# Editing a minibinder against CtsR

The starting design is an 85-residue minibinder with no reliably defined position on its target, the transcriptional regulator CtsR from Bacillota. All structures and outcomes here are computed predictions, and binding has not been measured.

Target sequence: MASLSDIIETFIKQMISDTNGAVEIQRNELANQFNCVPSQINYVISTRFTTDRGYYVESRRGGGGHVRIKRINVSRPGNYLMHIVSSMGNSISQQSAEVFINNFIDYDVISEREGYIMKAASSDRVIGPVPMPDRDMLRATLLKNMIMSLLV

Starting sequence: SEKEPILEIIKRLAEKAKKELDEKGKLSLLDWYVFRTIFNIYMELVGSPELKSVNPNELPPDGEKAEENNKRIKEVIEIMLKELQ

Backbone model:
Amino acid sequence: MASLSDIIETFIKQMISDTNGAVEIQRNELANQFNCVPSQINYVISTRFTTDRGYYVESRRGGGGHVRIKRINVSRPGNYLMHIVSSMGNSISQQSAEVFINNFIDYDVISEREGYIMKAASSDRVIGPVPMPDRDMLRATLLKNMIMSLLV
Amino acid sequence: SEKEPILEIIKRLAEKAKKELDEKGKLSLLDWYVFRTIFNIYMELVGSPELKSVNPNELPPDGEKAEENNKRIKEVIEIMLKELQ
């Protein structure tokens, strides 16, 4: 334990531990509390709370500076699914998306009902008004976020 | 070396918490989480015999015992600050 960044990291980890794996933070409020600039808080979050370290970060734009940090459940199928999510890339076809979703069902990470909802919501029937290539990019973003929300 | 900068940070954060208690009579929930973090680090590094029995998790700043607990938190902080002089 050697720096303000280490103290901020310890603080956030302790809050995550106390709140059942997730915390919501206003960056400006935390910066005031630690008497530092908001960029110091951003630096700690971006470098210490990453997916490869077992965390998922959601950020909301516009005023307030809210961020939600979740500890990823790294149970037996979780490590495998994190590799799959990382490998999905920025763009995915409907056919490939259904393969990913079926794998999540097969490993009991999501229920069959959850999988049907994800397939329907990301299908060309629903998002087809978005032209290519943006449609496949949107599909990847939707699936990554739906899966990360369930695995956290 | 590295202990010296971190104990100065702990001192500064403890002084901030004391000021809040002096001005408002209680810690906000966020201030309390910060207090708990610096207390635990303080006990790991310094190991104060006077504070050995203190469990900050038993001193929430809100609820039925809020007034009693905030008084106790202030006492703990004052001891930490005295020891850090």
């Amino acid at each position: 334990m050697a720096s303000l960044s280490d103290i901020i990291e310890t603080f956030i980890k302790q809050m995550i531990s106390d709140t059942n794996g997730a915390v919501e933070i206003q960056r400006n409020e935390l910066a005031n509390q630690f008497n530092c600039v908001p960029s110091q808080i951003n630096y700690v979050i971006s470098t210490r709370f990453t997916t490869d370290r077992g965390y998922y970060v959601e950020s909301r734009r516009g005023g307030g500076g809210h961020v939600r940090i979740k500890r990823i459940n790294v149970s037996r199928p979780g490590n495998y699914l994190m590799h799959i999510v990382s490998s999905m890339g920025n763009s995915i076809s409907q056919q490939s998306a259904e393969v990913f979703i079926n794998n999540f069902i097969d490993y009991d990470v999501i229920s069959e009902r959850e999988g049907y909802i994800m397939k329907a919501a990301s299908s060309d029937r629903v998002i087809g008004p978005v032209p290519m290539p943006d449609r496949d990019m949107l599909r990847a973003t939707l699936l990554k976020n739906m899966i990360m929300s369930l695995l956290v | 070396s590295e202990k010296e900068p971190i104990l100065e940070i702990i001192k500064r954060l403890a002084e901030k918490a004391k000021k809040e208690l002096d001005e408002k009579g209680k810690l906000s929930l966020l201030d309390w989480y910060v207090f708990r973090t610096i207390f635990n680090i303080y006990m790991e590094l310094v190991g104060s015999p006077e504070l050995k029995s203190v469990n900050p998790n038993e001193l929430p700043p809100d609820g039925e015992k809020a007034e009693e607990n905030n008084k106790r938190i202030k006492e703990v902080i004052e001891i930490m600050l005295k020891e850090l002089q």

Each mutant is made from the running best, initially the starting design, and compared with it. Residues belong to the binder unless marked as the target's.

## I6L, L30R and R36G

Problem: I6 in helix 1 and L30 and R36 in helix 2 have no established partners. What do I6L, L30R and R36G do together?

Solution: Predicted affinity is lower, so the edits are dropped. Placement remains uncertain, and no single edit can be blamed.

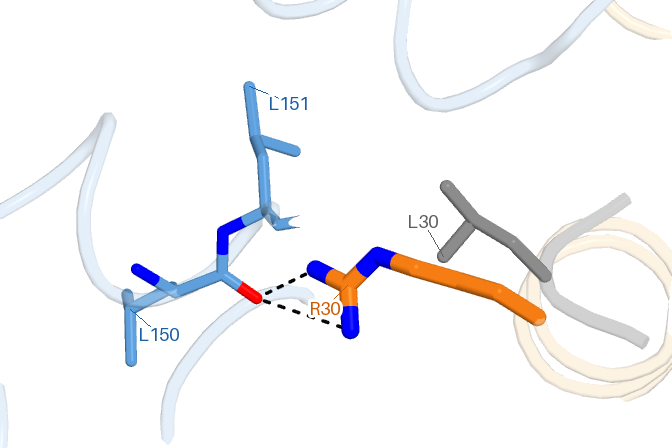
L30R near target L150 and L151, with the old binder overlaid on the new pose, the old side chain gray, the new orange and target residues blue. Only one of the repeated predictions is pictured each time, with dashes for its possible hydrogen bonds; the text goes by what most predictions agree on, which may be fewer bonds.

## R12V

Problem: R12 in helix 1 has no assignable contacts. What happens when R12V removes its charge?

Solution: The edit is predicted to be harmless, but is not kept. The binder still lacks a settled position.

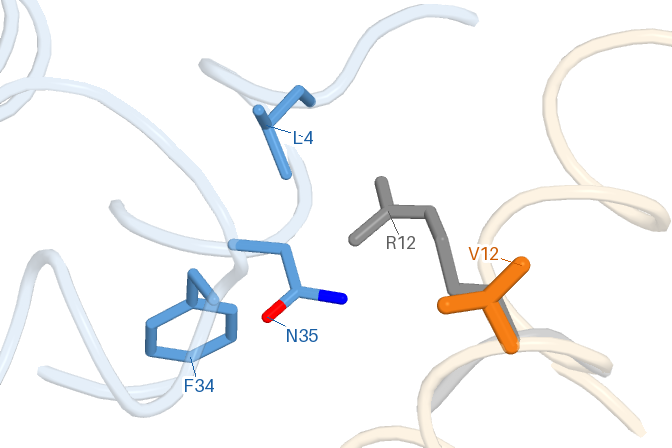
R12V with target L4, F34 and N35.

## L13F

Problem: The partners of L13 are also unknown. How does L13F, adding an aromatic ring to helix 1, fare?

Solution: The mutant is predicted to bind worse and is discarded. Bulk may matter, but no dependable pose supports that inference.

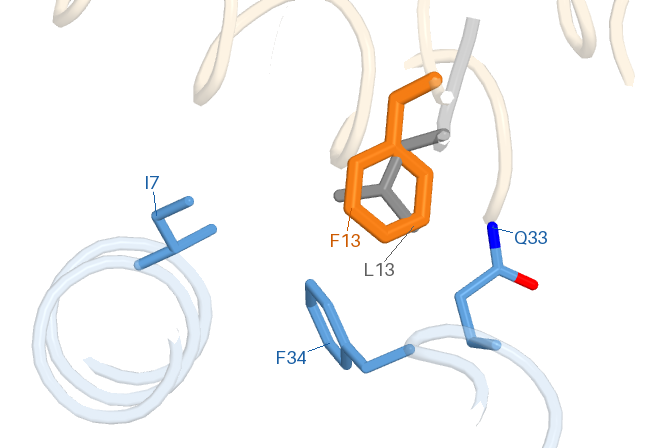
L13F with target I7, Q33 and F34.

## I6A

Problem: I6A shortens a helix 1 side chain with no defined contacts. What follows?

Solution: Predicted affinity is about unchanged, and I6 stays. A6 rests against target A2, apparently to little advantage.

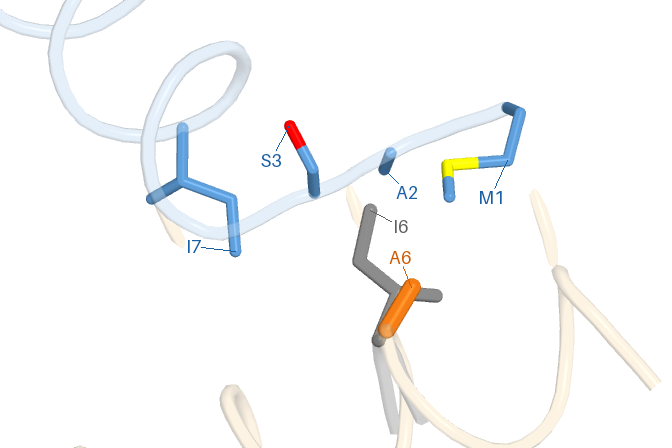
I6A with target M1, A2, S3 and I7.

## I9K

Problem: Hydrophobic I9 in helix 1 has no established partner. What does the positive charge of I9K do?

Solution: It is predicted to be harmful, so I9 stays. The pose remains unresolved, though lysine would be costly to bury.

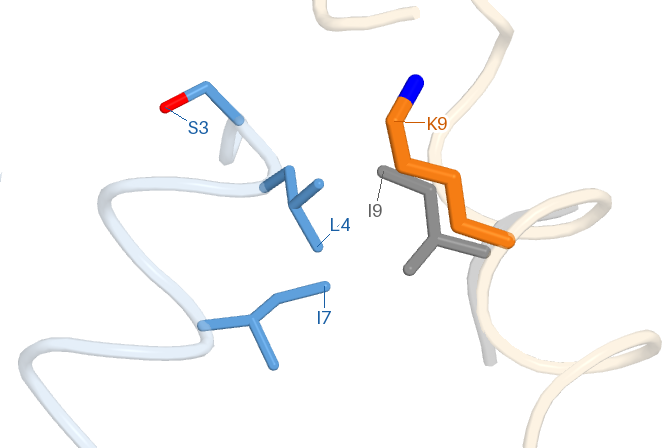
I9K with target S3, L4 and I7.

## L30G

Problem: L30G removes a helix 2 side chain whose contacts are undefined. Does that matter?

Solution: The mutant is predicted to bind about as well and is not adopted. G30 only grazes target Q33.

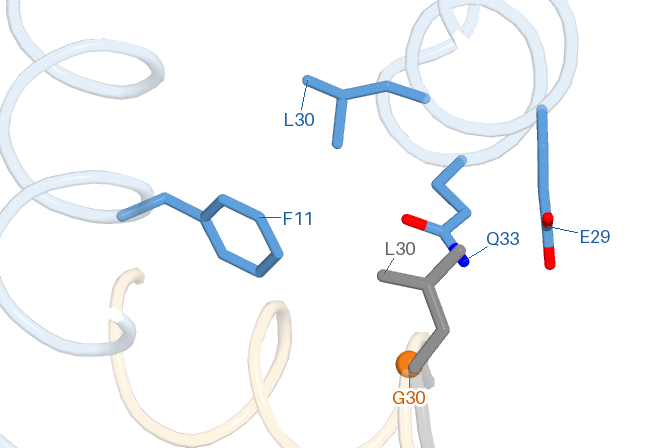
L30G with target F11, E29, L30 and Q33.

## R36V

Problem: R36 in helix 2 has no known partner. How does R36V, making it short and nonpolar, fare?

Solution: A weaker binder is expected, and R36 stays. Placement is still unreliable, but lost charge or valine's poor fit in helices could contribute.

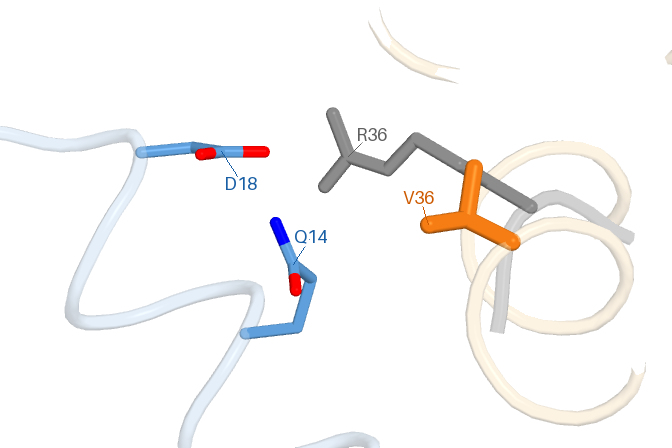
R36V with target Q14 and D18.

## V34H

Problem: V34 in helix 2 lacks defined contacts. What does the larger, polar side chain of V34H do?

Solution: Predicted affinity is lower, and the edit is dropped. No trustworthy pose emerges to explain why.

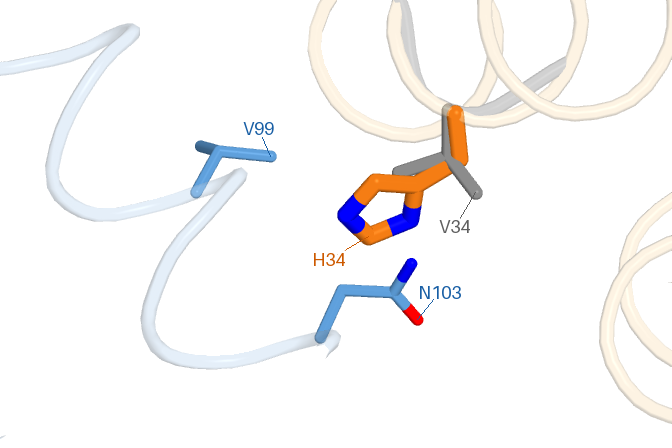
V34H near target V99 and N103, with the old binder overlaid on the new pose.

## V34S

Problem: At that same valine, what does the smaller, polar side chain of V34S do?

Solution: Predicted affinity is far higher, making this the running best. The binder now has a defined position, with S34 against target F11. A small residue may let helix 2 settle, though this contact alone does not explain so large a gain.

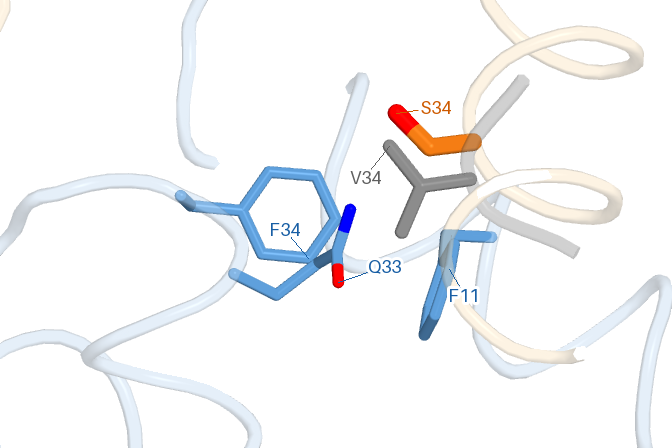
V34S with target F11, Q33 and F34.

## I6K, Y33K and S34V

Problem: I6 touches target A2 and I7. In helix 2, Y33 lies against target F11, Q14, M15 and D18, hydrogen bonding to the last, while S34 meets target F11. What do I6K, Y33K and S34V do together?

Solution: The mutant is predicted to bind better and becomes the running best. K6 meets target S3 and forms a salt bridge with target D6. K33 keeps only target F11, while V34 nestles against target F11, Q33 and F34. Elsewhere, I9 gains target S3, K16 hydrogen bonds to the backbone of target N32, L30 loses target M15, and E2 approaches the like-charged target D6.

Charge pairing and nonpolar packing plausibly outweigh the losses, but no edit earns individual credit. Valine's return suggests that its value depends on its neighbours.

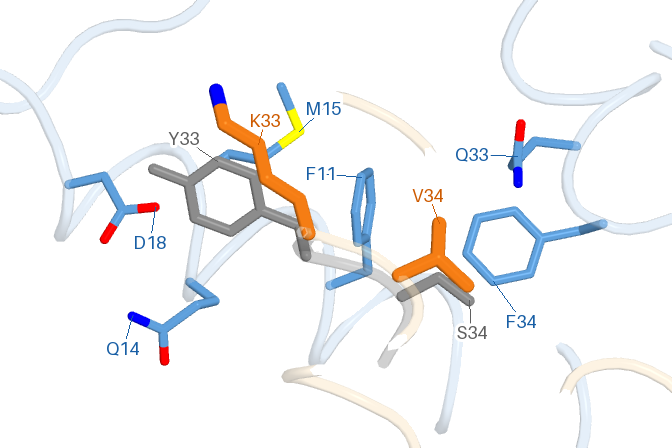
Y33K and S34V with target F11, Q14, M15, D18, Q33 and F34.

## I9W, I10V and T37Y

Problem: In helix 1, I9 contacts target S3, L4 and I7, and I10 brushes target I7. T37 in helix 2 meets target T10 and F11. How do I9W, I10V and T37Y fare?

Solution: A far weaker binder is expected, and the edits are dropped. The defined pose is lost. The large rings may crowd the interface, although no edit is tested alone.

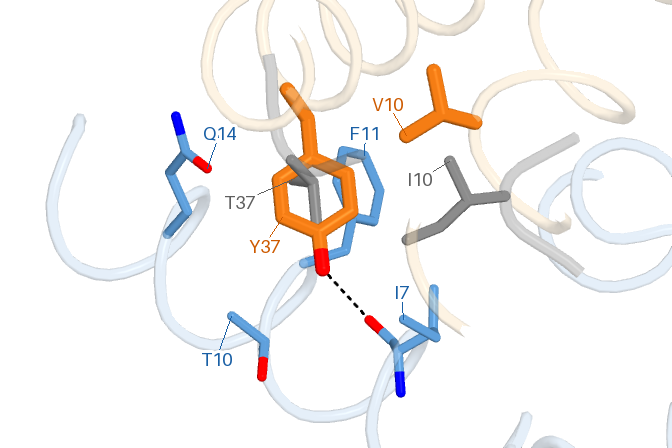
T37Y and I10V with target I7, T10, F11 and Q14.

## D31S

Problem: D31 in helix 2 hydrogen bonds to target Q33. What does D31S do?

Solution: The edit is predicted to be helpful and joins the running best. S31 preserves the bond. K16 now rests against target Q33 instead of bonding to its backbone, and E2 is no longer close to target D6. Serine may help by supplying the polar contact without the cost of partly burying a charge.

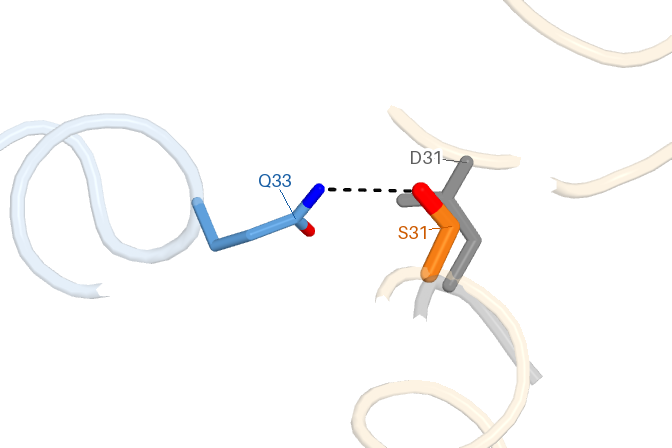
D31S with target Q33.

## S28T, L30F and R36E

Problem: Loop residue S28 skims target Q33, L30 contacts target F11, E29 and Q33, and R36 forms a salt bridge with target D18. What follows from S28T, L30F and R36E?

Solution: Predicted affinity is lower, so the running best stands. T28 makes no lasting contact, F30 adds target M15 and L30, and E36 touches target Q14 near the like-charged target D18. Repulsion is a plausible but unisolated cause, even though K33 gains a salt bridge to target D18 and a backbone hydrogen bond to target Q14.

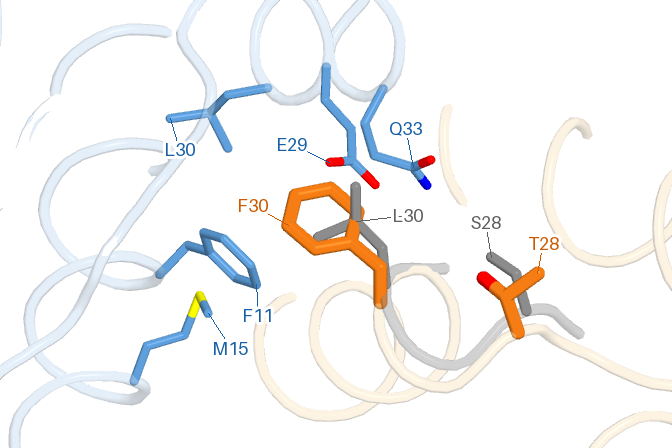
L30F and S28T with target F11, M15, E29, L30 and Q33.

## K6R

Problem: K6 touches target S3 and pairs with the charge of target D6. How does K6R, still positive, compare?

Solution: Predicted affinity is similar, and K6 stays. R6 lies against target S3 and I7 without the salt bridge, so new packing may offset the lost pairing.

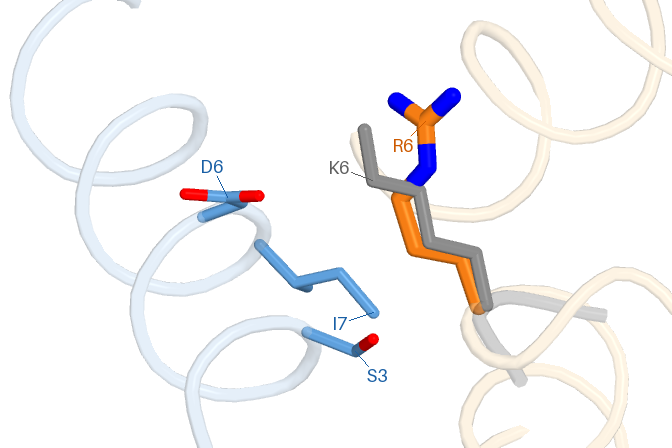
K6R with target S3, D6 and I7.

## I9V

Problem: I9 sits against target S3, L4 and I7. What does trimming it with I9V do?

Solution: The edit is predicted to be harmless, but is not adopted. V9 retains target L4 and I7, suggesting that reaching target S3 is dispensable.

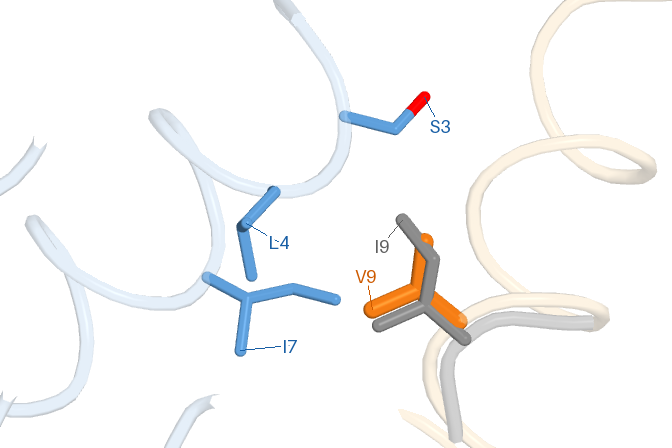
I9V with target S3, L4 and I7.

## N40Y

Problem: N40 in helix 2 scarcely reaches target Q14. What does the ring of N40Y change?

Solution: The mutant is expected to bind about equally well, and N40 stays. Y40 leans on target T10, probably a peripheral contact of little value.

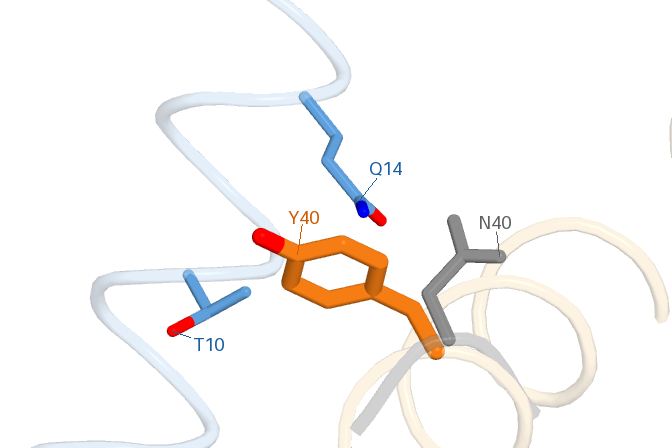
N40Y with target T10 and Q14.

## I9Q, S31D and V34M

Problem: I9 contacts target S3, L4 and I7, S31 bonds to target Q33, and V34 meets target F11, Q33 and F34. How do I9Q, S31D and V34M fare?

Solution: The mutant is predicted to bind worse and is discarded. Q9 keeps only target L4, D31 retains the bond, and M34 loses target F11. Meanwhile K6 gains target I7, and R12 hydrogen bonds to the backbone of target F34. Undoing D31S probably contributes, and reduced packing may too.

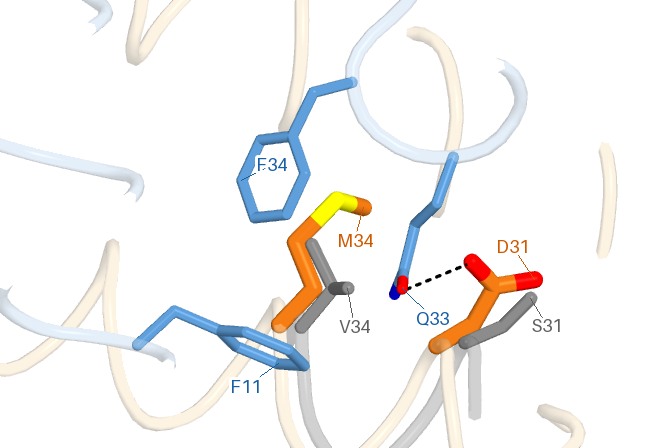
V34M and S31D with target F11, Q33 and F34.

## I9E

Problem: I9E puts a negative charge where isoleucine meets target S3, L4 and I7. What results?

Solution: Predicted affinity is about the same, and I9 stays. E9 touches only target L4, but K6 picks up target I7, perhaps compensating.

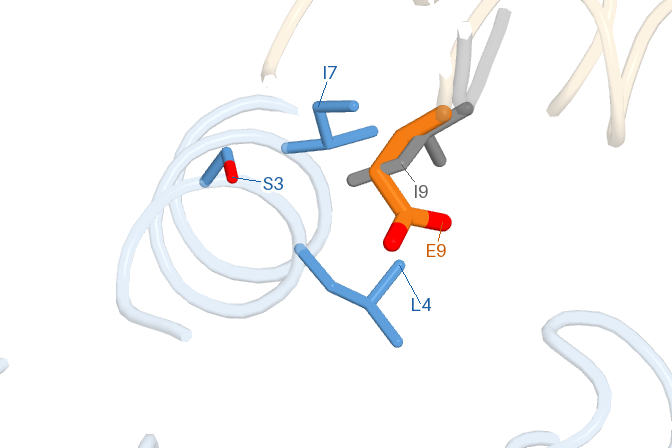
I9E with target S3, L4 and I7.

## The design with I6K, D31S and Y33K

The overall best is the D31S mutant, which also carries I6K and Y33K, with valine restored at position 34. It has a confidently modelled interface and is predicted to bind far better than the start.

Final sequence: SEKEPKLEIIKRLAEKAKKELDEKGKLSLLSWKVFRTIFNIYMELVGSPELKSVNPNELPPDGEKAEENNKRIKEVIEIMLKELQ

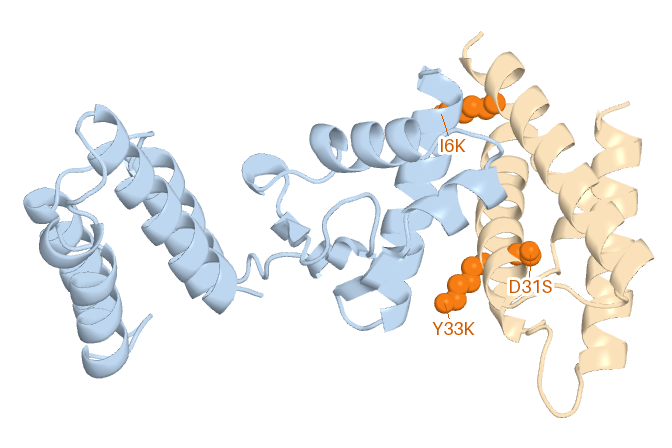
The final complex, with the target pale blue, the binder pale orange and side chains that differ from the start as orange spheres.

## What CtsR wants from a binder

The predictions favor moderately sized side chains covering the hydrophobic patch of target L4, I7, F11 and F34. Helix 1 supplies I9 and L13, while helix 2 supplies L30, V34, T37, I41 and probably the hydrocarbon stem of K33. Position 34 suits a compact residue, serine or valine depending on context. Position 9 also tolerates valine or glutamate.

Around this patch, the predictions favor complementary polar groups: positive K6 and R36 opposite target D6 and D18, neutral S31 bonding to target Q33, and K16 reaching the backbone of target N32.

Single edits to the starting design argue against lysine at 9, phenylalanine at 13, histidine at 34 and valine at 36. Combined edits suggest, less certainly, avoiding large rings at 9 and 37 and a negative charge facing target D18.